The binder covered a surface of the DUF3800 domain-containing protein from Paenibacillus made of helices, which mix charged and hydrophobic side chains, and an adjoining loop. It was a 65-residue minibinder with two helices joined by a short loop.

Target sequence: MINGFYLDESGNNGFGDMQQQPVVCYGGILVPNSSVIGLERDFEALAFKAALQIKGEIKGLTGKQVNTLPFFQKYEIHSKPFFDGDDLYSKIPINDRFKLAEEMLELIDRYGGKVLASVINKNTYKQKTGDTGHTNMNQLGMSSLIQLIEKELIQRNETGIVIPDNGRDEERELLIQVIRQETTSNRIYNSSFLQNSHHCQLVQLADIVVFLTTVFFRFKYGYAPRKANNKELIELYQKSIIPLSLAVWEYR

Starting binder sequence: SAEEEEEADRRQTRMDVQYILRNLARLIEMIPPGDTEEIGKLTKDAVELIIDILEGYEERKRARR

Folding the sequences together gives this model.
């Protein structure tokens, strides 16, 4: 009866790059603890399928040079370069990348996972509050997500732990403060385990979910597309994430 | 040290091959039984990768000696 919420964030850098990041998103996947081992194993195998298509381009793995990184760190999925076809991902045809992402997202449903997110339209936030800093906006986004998680755990009569990427200490401190100060039900543990995306496949899956979420809400809020494949990304969100989404809190 | 570098390279090479074989087996389990063409393609690609890794290791080993 314990769940993990694998958390990622995007756009939490304030207003300096509105063309690239017009929304703030905190989100991820809520996964029963009993499902984690199977889900991680299947996701790792799908990420490895991508690696087979790029095998000839990784010099340190197949070439004359010594490679000191563990193999699993070389084939990590990073959502933006993966979908954009940057660097090594350019060797994987776009249709194969989208099919693979669909298979990865289908694992969430197969293992009883659900999606939750908060999304803030940065222009609306600035217009309504007059605030041009990022601290209060980011706190609102995190707080709104944590309240969605708490509500779901209460409804299930279950508990959970939030598992962020081991990125910035400030985001982890924000998470802990929000849980401690803004939840009342004792359903969410007020500590978290740090996860390196190189060692935690579910953080990688959360990255895919958050990336697609920001693309969809960017479109919904009327911002210009980020790239030419924007329609396919929107359709992937609609097909693979919307059916698993319990709620999206929006500051629109 | 050259000896430490060789030992680390050998360990990493073995781990990479084991990782490839483990994930190939898992992929095959996830594929519908009737799709032998997909199984064959994945197996061929994985074996080619293993061969490239082993050839690279042997070249580096010779260069250290």
């Amino acid at each position: 009866m314990i769940n993990g919420f694998y958390l990622d964030e995007s756009g939490n850098n304030g207003f300096g790059d509105m063309q690239q990041q017009p929304v703030v998103c905190y989100g991820g996947i809520l996964v029963p603890n009993s499902s984690v081992i199977g889900l991680e194993r299947d996701f790792e195998a799908l990420a490895f399928k991508a690696a087979l298509q790029i095998k000839g381009e990784i010099k340190g793995l197949t070439g004359k040079q010594v490679n000191t990184l563990p193999f699993f760190q070389k084939y990590e999925i990073h959502s933006k370069p993966f979908f954009d076809g940057d660097d090594l991902y350019s060797k994987i045809p776009i249709n194969d990348r989208f099919k693979l992402a669909e298979e990865m997202l289908e694992l969430i449903d197969r293992y009883g996972g659900k999606v939750l997110a908060s999304v803030i339209n940065k222009n609306t936030y600035k217009q309504k509050t007059g605030d041009t800093g990022h601290t209060n906006m980011n706190q609102l986004g995190m707080s709104s997500l944590i309240q969605l998680i708490e509500k779901e755990l209460i409804q299930r009569n279950e508990t959970g732990i939030v598992i962020p990427d081991n990125g910035r200490d400030e985001e982890r401190e924000l998470l802990i403060q929000v849980i401690r100060q803004e939840t009342t039900s004792n359903r969410i543990y007020n500590s978290s385990f740090l996860q390196n995306s190189h060692h935690c496949q579910l953080v990688q899956l959360a990255d895919i979910v958050v990336f697609l979420t920001t693309v969809f809400f960017r479109f919904k809020y009327g911002y210009a597309p980020r790239k030419a494949n924007n329609k396919e990304l929107i359709e992937l969100y609609q097909k693979s994430i919307i059916p698993l989404s319990l709620a999206v809190w929006e500051y629109r | 040290s050259a000896e430490e570098e060789e030992e680390a390279d050998r360990r990493q090479t073995r781990m990479d091959v084991q990782y490839i074989l483990r994930n190939l087996a898992r992929l095959i389990e996830m594929i519908p039984p009737g799709d032998t063409e997909e199984i064959g393609k994945l197996t061929k690609d994985a074996v080619e990768l293993i061969i490239d890794i082993l050839e690279g290791y042997e070249e580096r080993k010779r260069a250290r000696r």

All structures and binding effects described here were predicted by computer, and none was measured in the laboratory. Each round made substitutions in the template, meaning the best binder so far, and was compared with it.

## Round 1: Ala46Ser

The binder with Ala46Ser was predicted to bind more avidly than the starting template. On helix 2, alanine had only grazed target Leu52, while serine lightly touched both that residue and target Phe48. So small a difference did not explain the gain. Ala46Ser was carried forward.

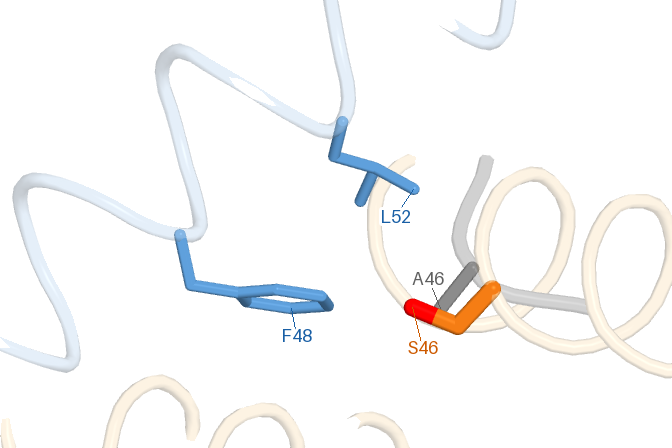
Ala46Ser beside target Phe48 and Leu52, with the old side chain gray, the new one orange and target residues blue. In every panel, a dashed line is a polar contact in that particular model; the text follows the consensus of the predictions, so the two can differ.

## Round 2: Ile20Trp

For predicted binding, Ile20Trp was harmful. Isoleucine on helix 1 had rested against target Phe48. Tryptophan also reached target Ala51 and Leu52, but the binder shifted and its Leu27 came off target Phe48, suggesting that the ring was too bulky for the original fit.

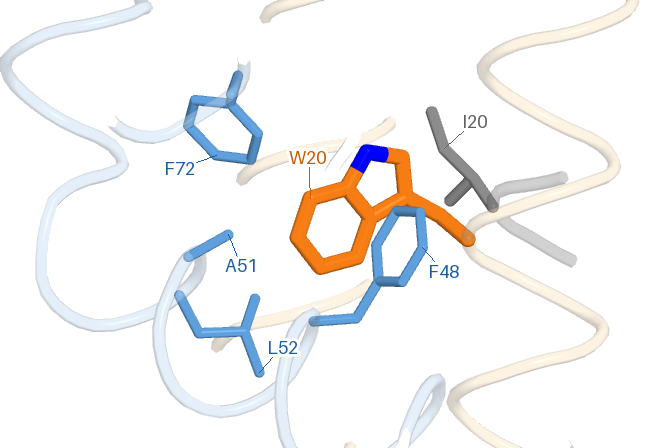
Ile20Trp with target Phe48, Ala51, Leu52 and Phe72.

## Round 3: Asp16Ala, Arg26Trp, Leu42Gly

The variant with Asp16Ala, Arg26Trp and Leu42Gly was modelled as binding far less tightly than the template. Binder Asp16 had hydrogen-bonded to target Gln73, Arg26 had formed a salt bridge with target Asp42, and Leu42 had lain against target Lys49. The variant could not be placed reliably, and any of the three changes may have been responsible.

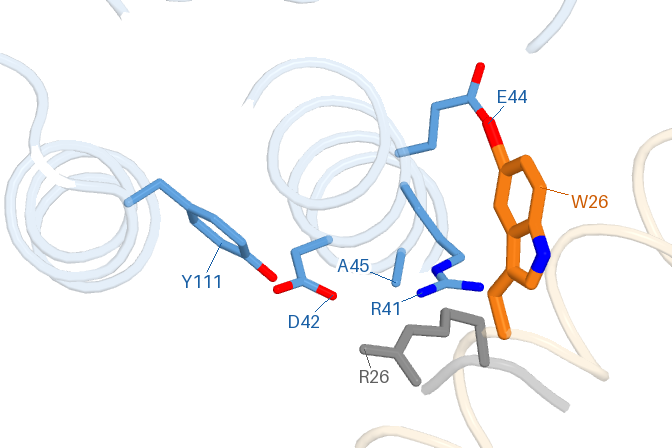
Arg26Trp with target Arg41, Asp42 and Ala45.

## Round 4: Met30Asn

As a result of Met30Asn, computed affinity decreased. Methionine, late in helix 1, had packed against target Asp42 and Leu46. Asparagine only brushed target Asp42 and Arg110, and the binder moved. A short polar side chain was probably a poor partner for the target's leucine.

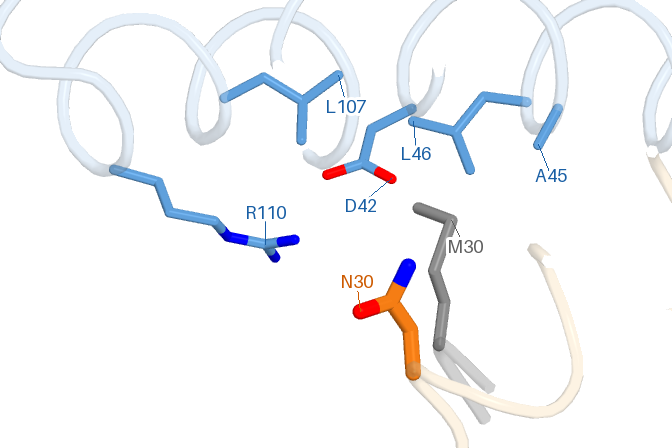
Met30Asn with target Asp42, Leu46 and Arg110.

## Round 5: Gln12Ile

The binder with Gln12Ile was expected to bind far more avidly than the template. Glutamine on helix 1 had only skimmed the target loop, whereas isoleucine settled against its Asn67, Thr68 and Leu69. Binder Met15 gained contact with target Pro70, and binder Asp16 bonded to the backbone of target Phe71. Closer packing apparently secured this stretch of helix, and the variant became the template.

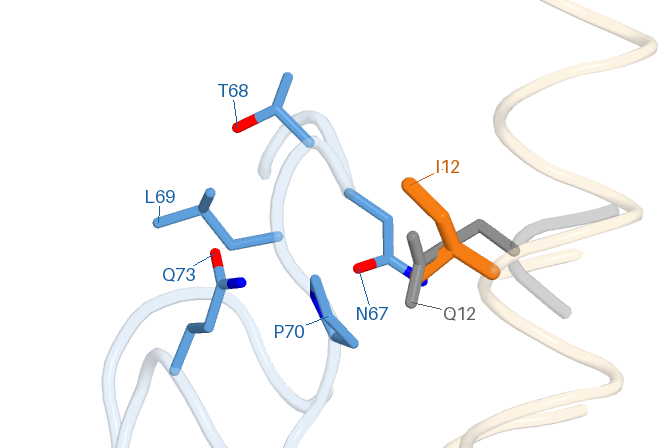
Gln12Ile with target Asn67, Thr68 and Leu69.

## Round 6: Met15Arg

Met15Arg was detrimental to modelled binding. Methionine had leaned on target Pro70, but arginine made only glancing contact with the loop, and binder Asp45 lost its salt bridge to target Lys55. The nonpolar proline ring likely suited an uncharged neighbour better.

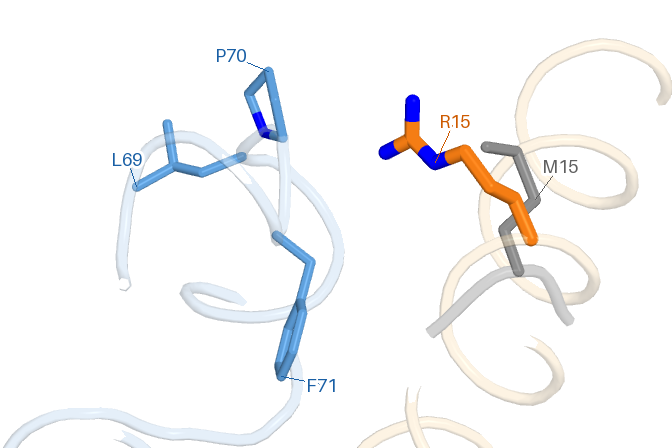
Met15Arg with target Leu69, Pro70 and Phe71.

## Round 7: Asp16Asn, Glu59Asp, Arg60Asn

The variant carrying Asp16Asn, Glu59Asp and Arg60Asn was predicted to bind less tightly than the template. Binder position 16 lost its bond to the backbone of target Phe71 and a salt bridge to target Lys74. Both shortened helix 2 residues fell out of contact, though Arg60 had had more to lose, having engaged target Gly63, Lys64 and Val66. The separate costs could not be told apart.

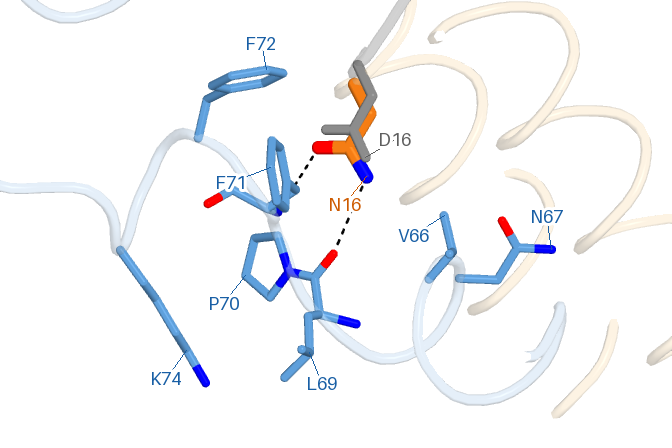
Asp16Asn with target Phe71, Phe72 and Lys74.

## Round 8: Pro33Ala

With Pro33Ala, computed affinity held about level. Neither residue made lasting contact with the target from this position in the binder's loop, which may explain the tolerance. The template kept its proline.

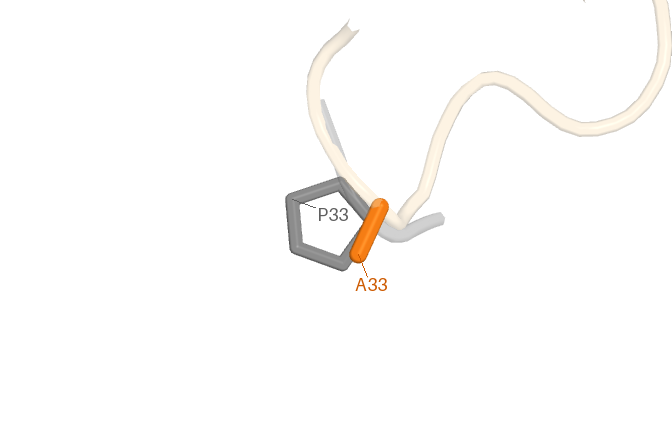
Pro33Ala, with no target residue near enough to draw.

## Round 9: Arg26Glu, Ser46Met, Arg60Gln

The binder with Arg26Glu, Ser46Met and Arg60Gln was expected to bind far less avidly than the template. Reversing the charge at position 26 made a salt bridge to target Arg41 but put an acid beside target Asp42. Binder Met46 and Gln60 found no stable partners, and the binder shifted, losing contacts with the target loop. Charge repulsion was only one possible cause.

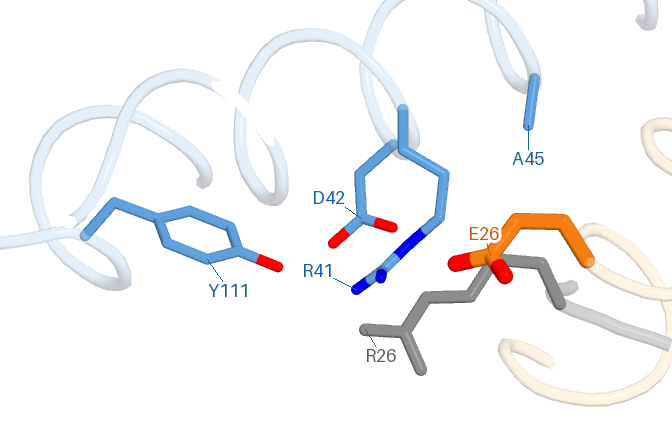
Arg26Glu with target Arg41, Asp42 and Ala45.

## Round 10: Asp9Tyr, Ile12Thr, Leu27Ala

Together, Asp9Tyr, Ile12Thr and Leu27Ala were very harmful to predicted binding. Tyrosine added a hydrogen bond to target Asn67, but threonine met the target loop only loosely. Alanine gave up nearly all of leucine's contact with target Ala45, Leu46, Phe48 and Lys49. Lost hydrophobic packing along helix 1 plausibly outweighed the new bond.

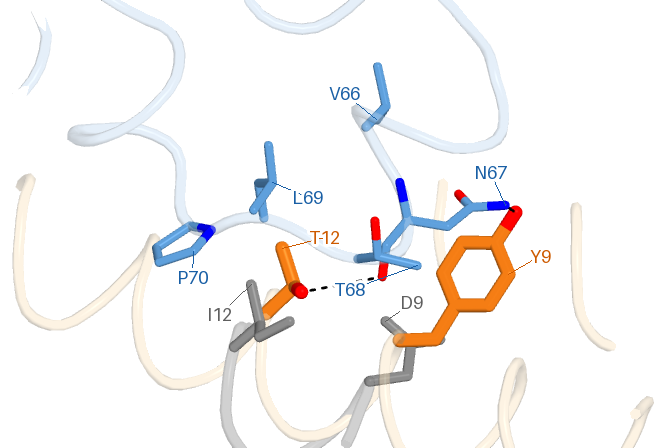
Ile12Thr and Asp9Tyr with target Asn67, Thr68 and Leu69.

## Round 11: Ile20Lys

The Ile20Lys variant was modelled as binding far less tightly than the template. Isoleucine had sat against target Phe48 and Phe71. Lysine kept the first and paired with target Glu57, but the binder moved and its residues 12, 15 and 16 lost loop contacts. A charge seemed ill suited to this aromatic patch, even with a partner available.

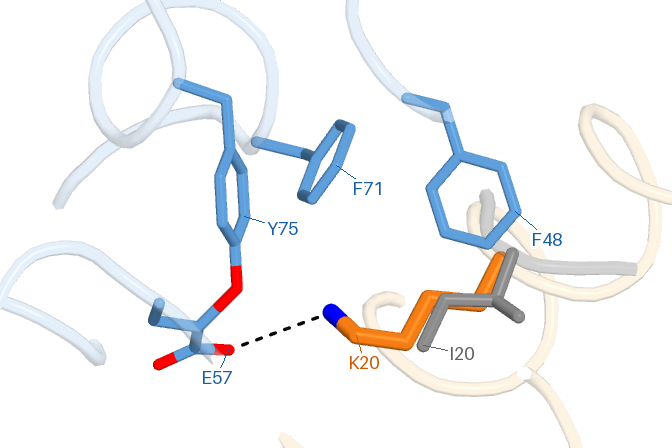
Ile20Lys with target Phe48, Glu57 and Phe71.

## Round 12: Ile12His, Ile31Thr, Pro33Ala

As a result of Ile12His, Ile31Thr and Pro33Ala, predicted affinity increased. Histidine lay against target Leu69 and Pro70 and hydrogen-bonded to the backbone of target Thr68, which isoleucine's side chain cannot do. Binder loop positions 31 and 33 had no regular contact before or after. The new bond offered a possible explanation, but Ile12His was never tested alone. All three entered the template.

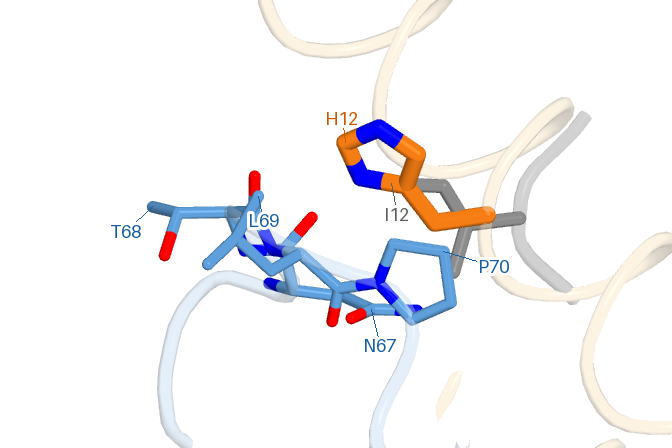
Ile12His with target Thr68, Leu69 and Pro70.

## Round 13: Asp16Asn

The binder with Asp16Asn alone was expected to bind less avidly than the template. Aspartate had nestled against the target loop, bonding to the backbone of its Phe71 and Phe72. Asparagine, though similar in size, kept neither bond. The backbone NH groups probably preferred a charged carboxylate as acceptor.

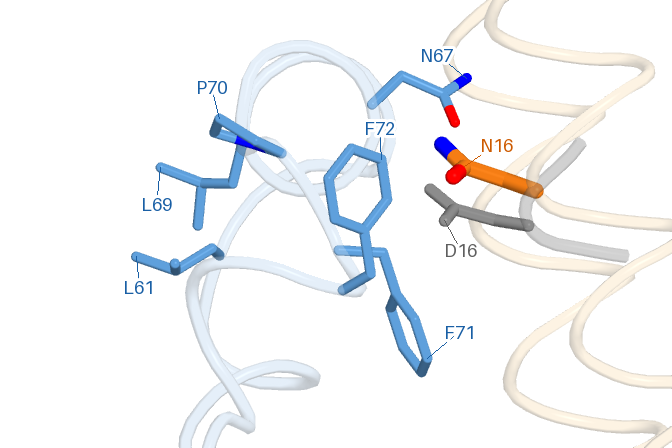
Asp16Asn with target Pro70, Phe71 and Phe72.

## Round 14: Asp16Ser

For computed binding, Asp16Ser was harmful. Serine lost the same backbone bonds and merely brushed target Asn67, while binder Met15 left target Pro70. A small hydroxyl apparently could not replace aspartate's reach and charge.

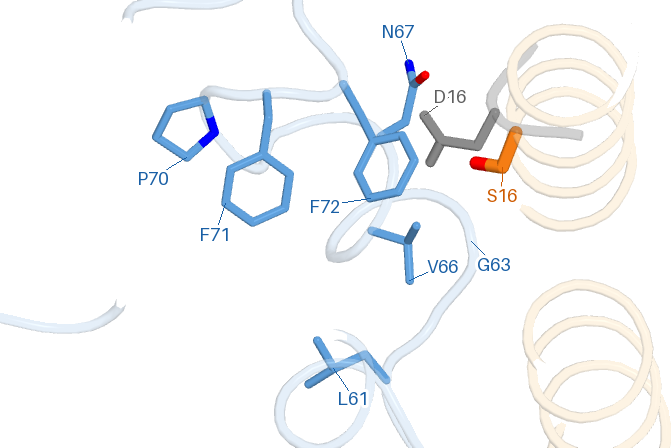
Asp16Ser with target Asn67, Pro70, Phe71 and Phe72.

## Round 15: Asp16Tyr, Ile20Tyr, Leu49Trp

The variant with Asp16Tyr, Ile20Tyr and Leu49Trp was predicted to bind less tightly than the template. Both tyrosines reached target Asn67, and tryptophan on helix 2 spread onto target Phe48, Ala51 and Leu52. However, the aspartate's bonds disappeared, the binder shifted, and its His12 and Met15 lost their loop packing. The added aromatic surface seemed not to compensate.

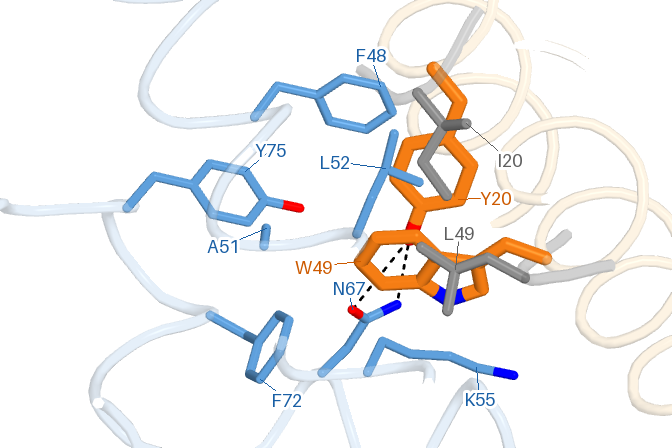
Leu49Trp and Ile20Tyr with target Phe48, Leu52, Asn67 and Phe72.

## Round 16: Glu38Asp

With Glu38Asp, modelled affinity decreased. Glutamate, early in helix 2, had made faint contact with target Lys49, which the shorter aspartate lost. Far away, binder Met15 and Asp16 came off target Pro70. The local change did not readily account for this.

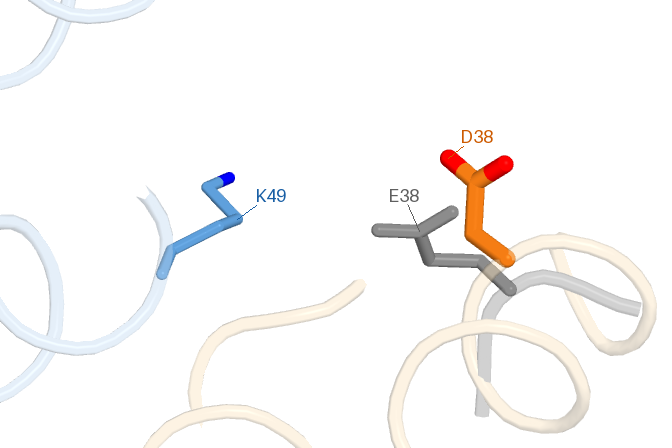
Glu38Asp with target Lys49.

## Round 17: Tyr19Glu, Arg26Asp, Glu38Gln

The binder with Tyr19Glu, Arg26Asp and Glu38Gln was expected to bind far less avidly than the template. Tyrosine had covered target Glu44, Phe48 and Phe72, and its replacement put a negative charge near that glutamate. Binder position 26 lost its salt bridge to target Asp42, while position 38 still grazed target Lys49. Lost packing and acids facing an acidic patch probably both contributed.

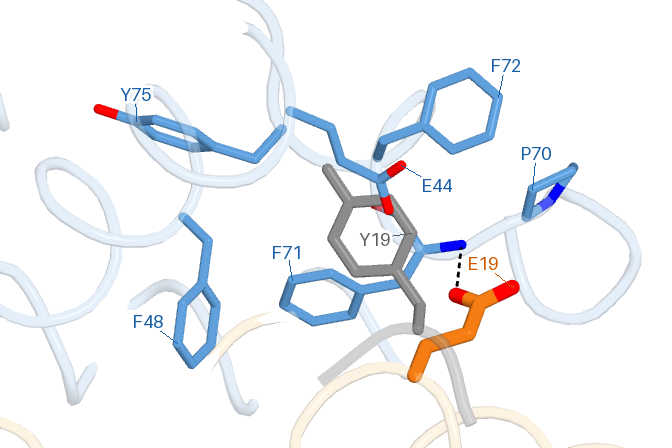
Tyr19Glu with target Glu44, Phe48 and Phe72.

## The resulting binder

The round 12 template was the best overall, with predicted binding far better than the start. It differed from the start by Gln12His, Ile31Thr, Pro33Ala and Ala46Ser.

Final binder sequence: SAEEEEEADRRHTRMDVQYILRNLARLIEMTPAGDTEEIGKLTKDSVELIIDILEGYEERKRARR

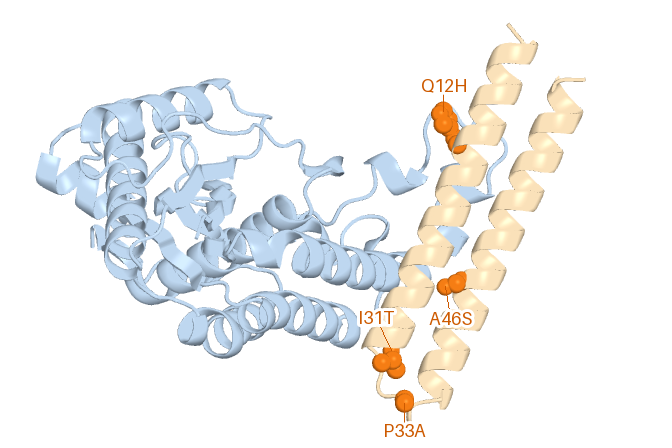
The final complex, with the target pale blue, the binder pale orange and side chains that differ from the start as orange spheres.

The predictions favored a binder whose first helix held both the target's loop and its helical face. At the loop, they preferred isoleucine at binder position 12 or, in the best combination, histidine, which both packed and bonded to the backbone. They also favored methionine at 15 against target Pro70, and aspartate at 16 for the backbone of target Phe71 and Phe72.

On the helical face, a medium-sized hydrophobic residue at binder position 20 suited target Phe48, and methionine at 30 suited target Leu46. The best design also kept its aromatic Tyr19, positive Arg26 and nonpolar Leu27, supported from helix 2 by Leu42, Leu49 and Arg60, although these were only changed in combinations. Binder Ser46 and Glu38 were preferred for unclear reasons.

The predictions disfavored neutral replacements at binder position 16, bulky rings or lysine at 20, arginine at 15 and a short polar residue at 30. Combinations with acids at 19 or 26 also fared poorly. New contacts generally did not pay when the binder's hold on the target loop loosened.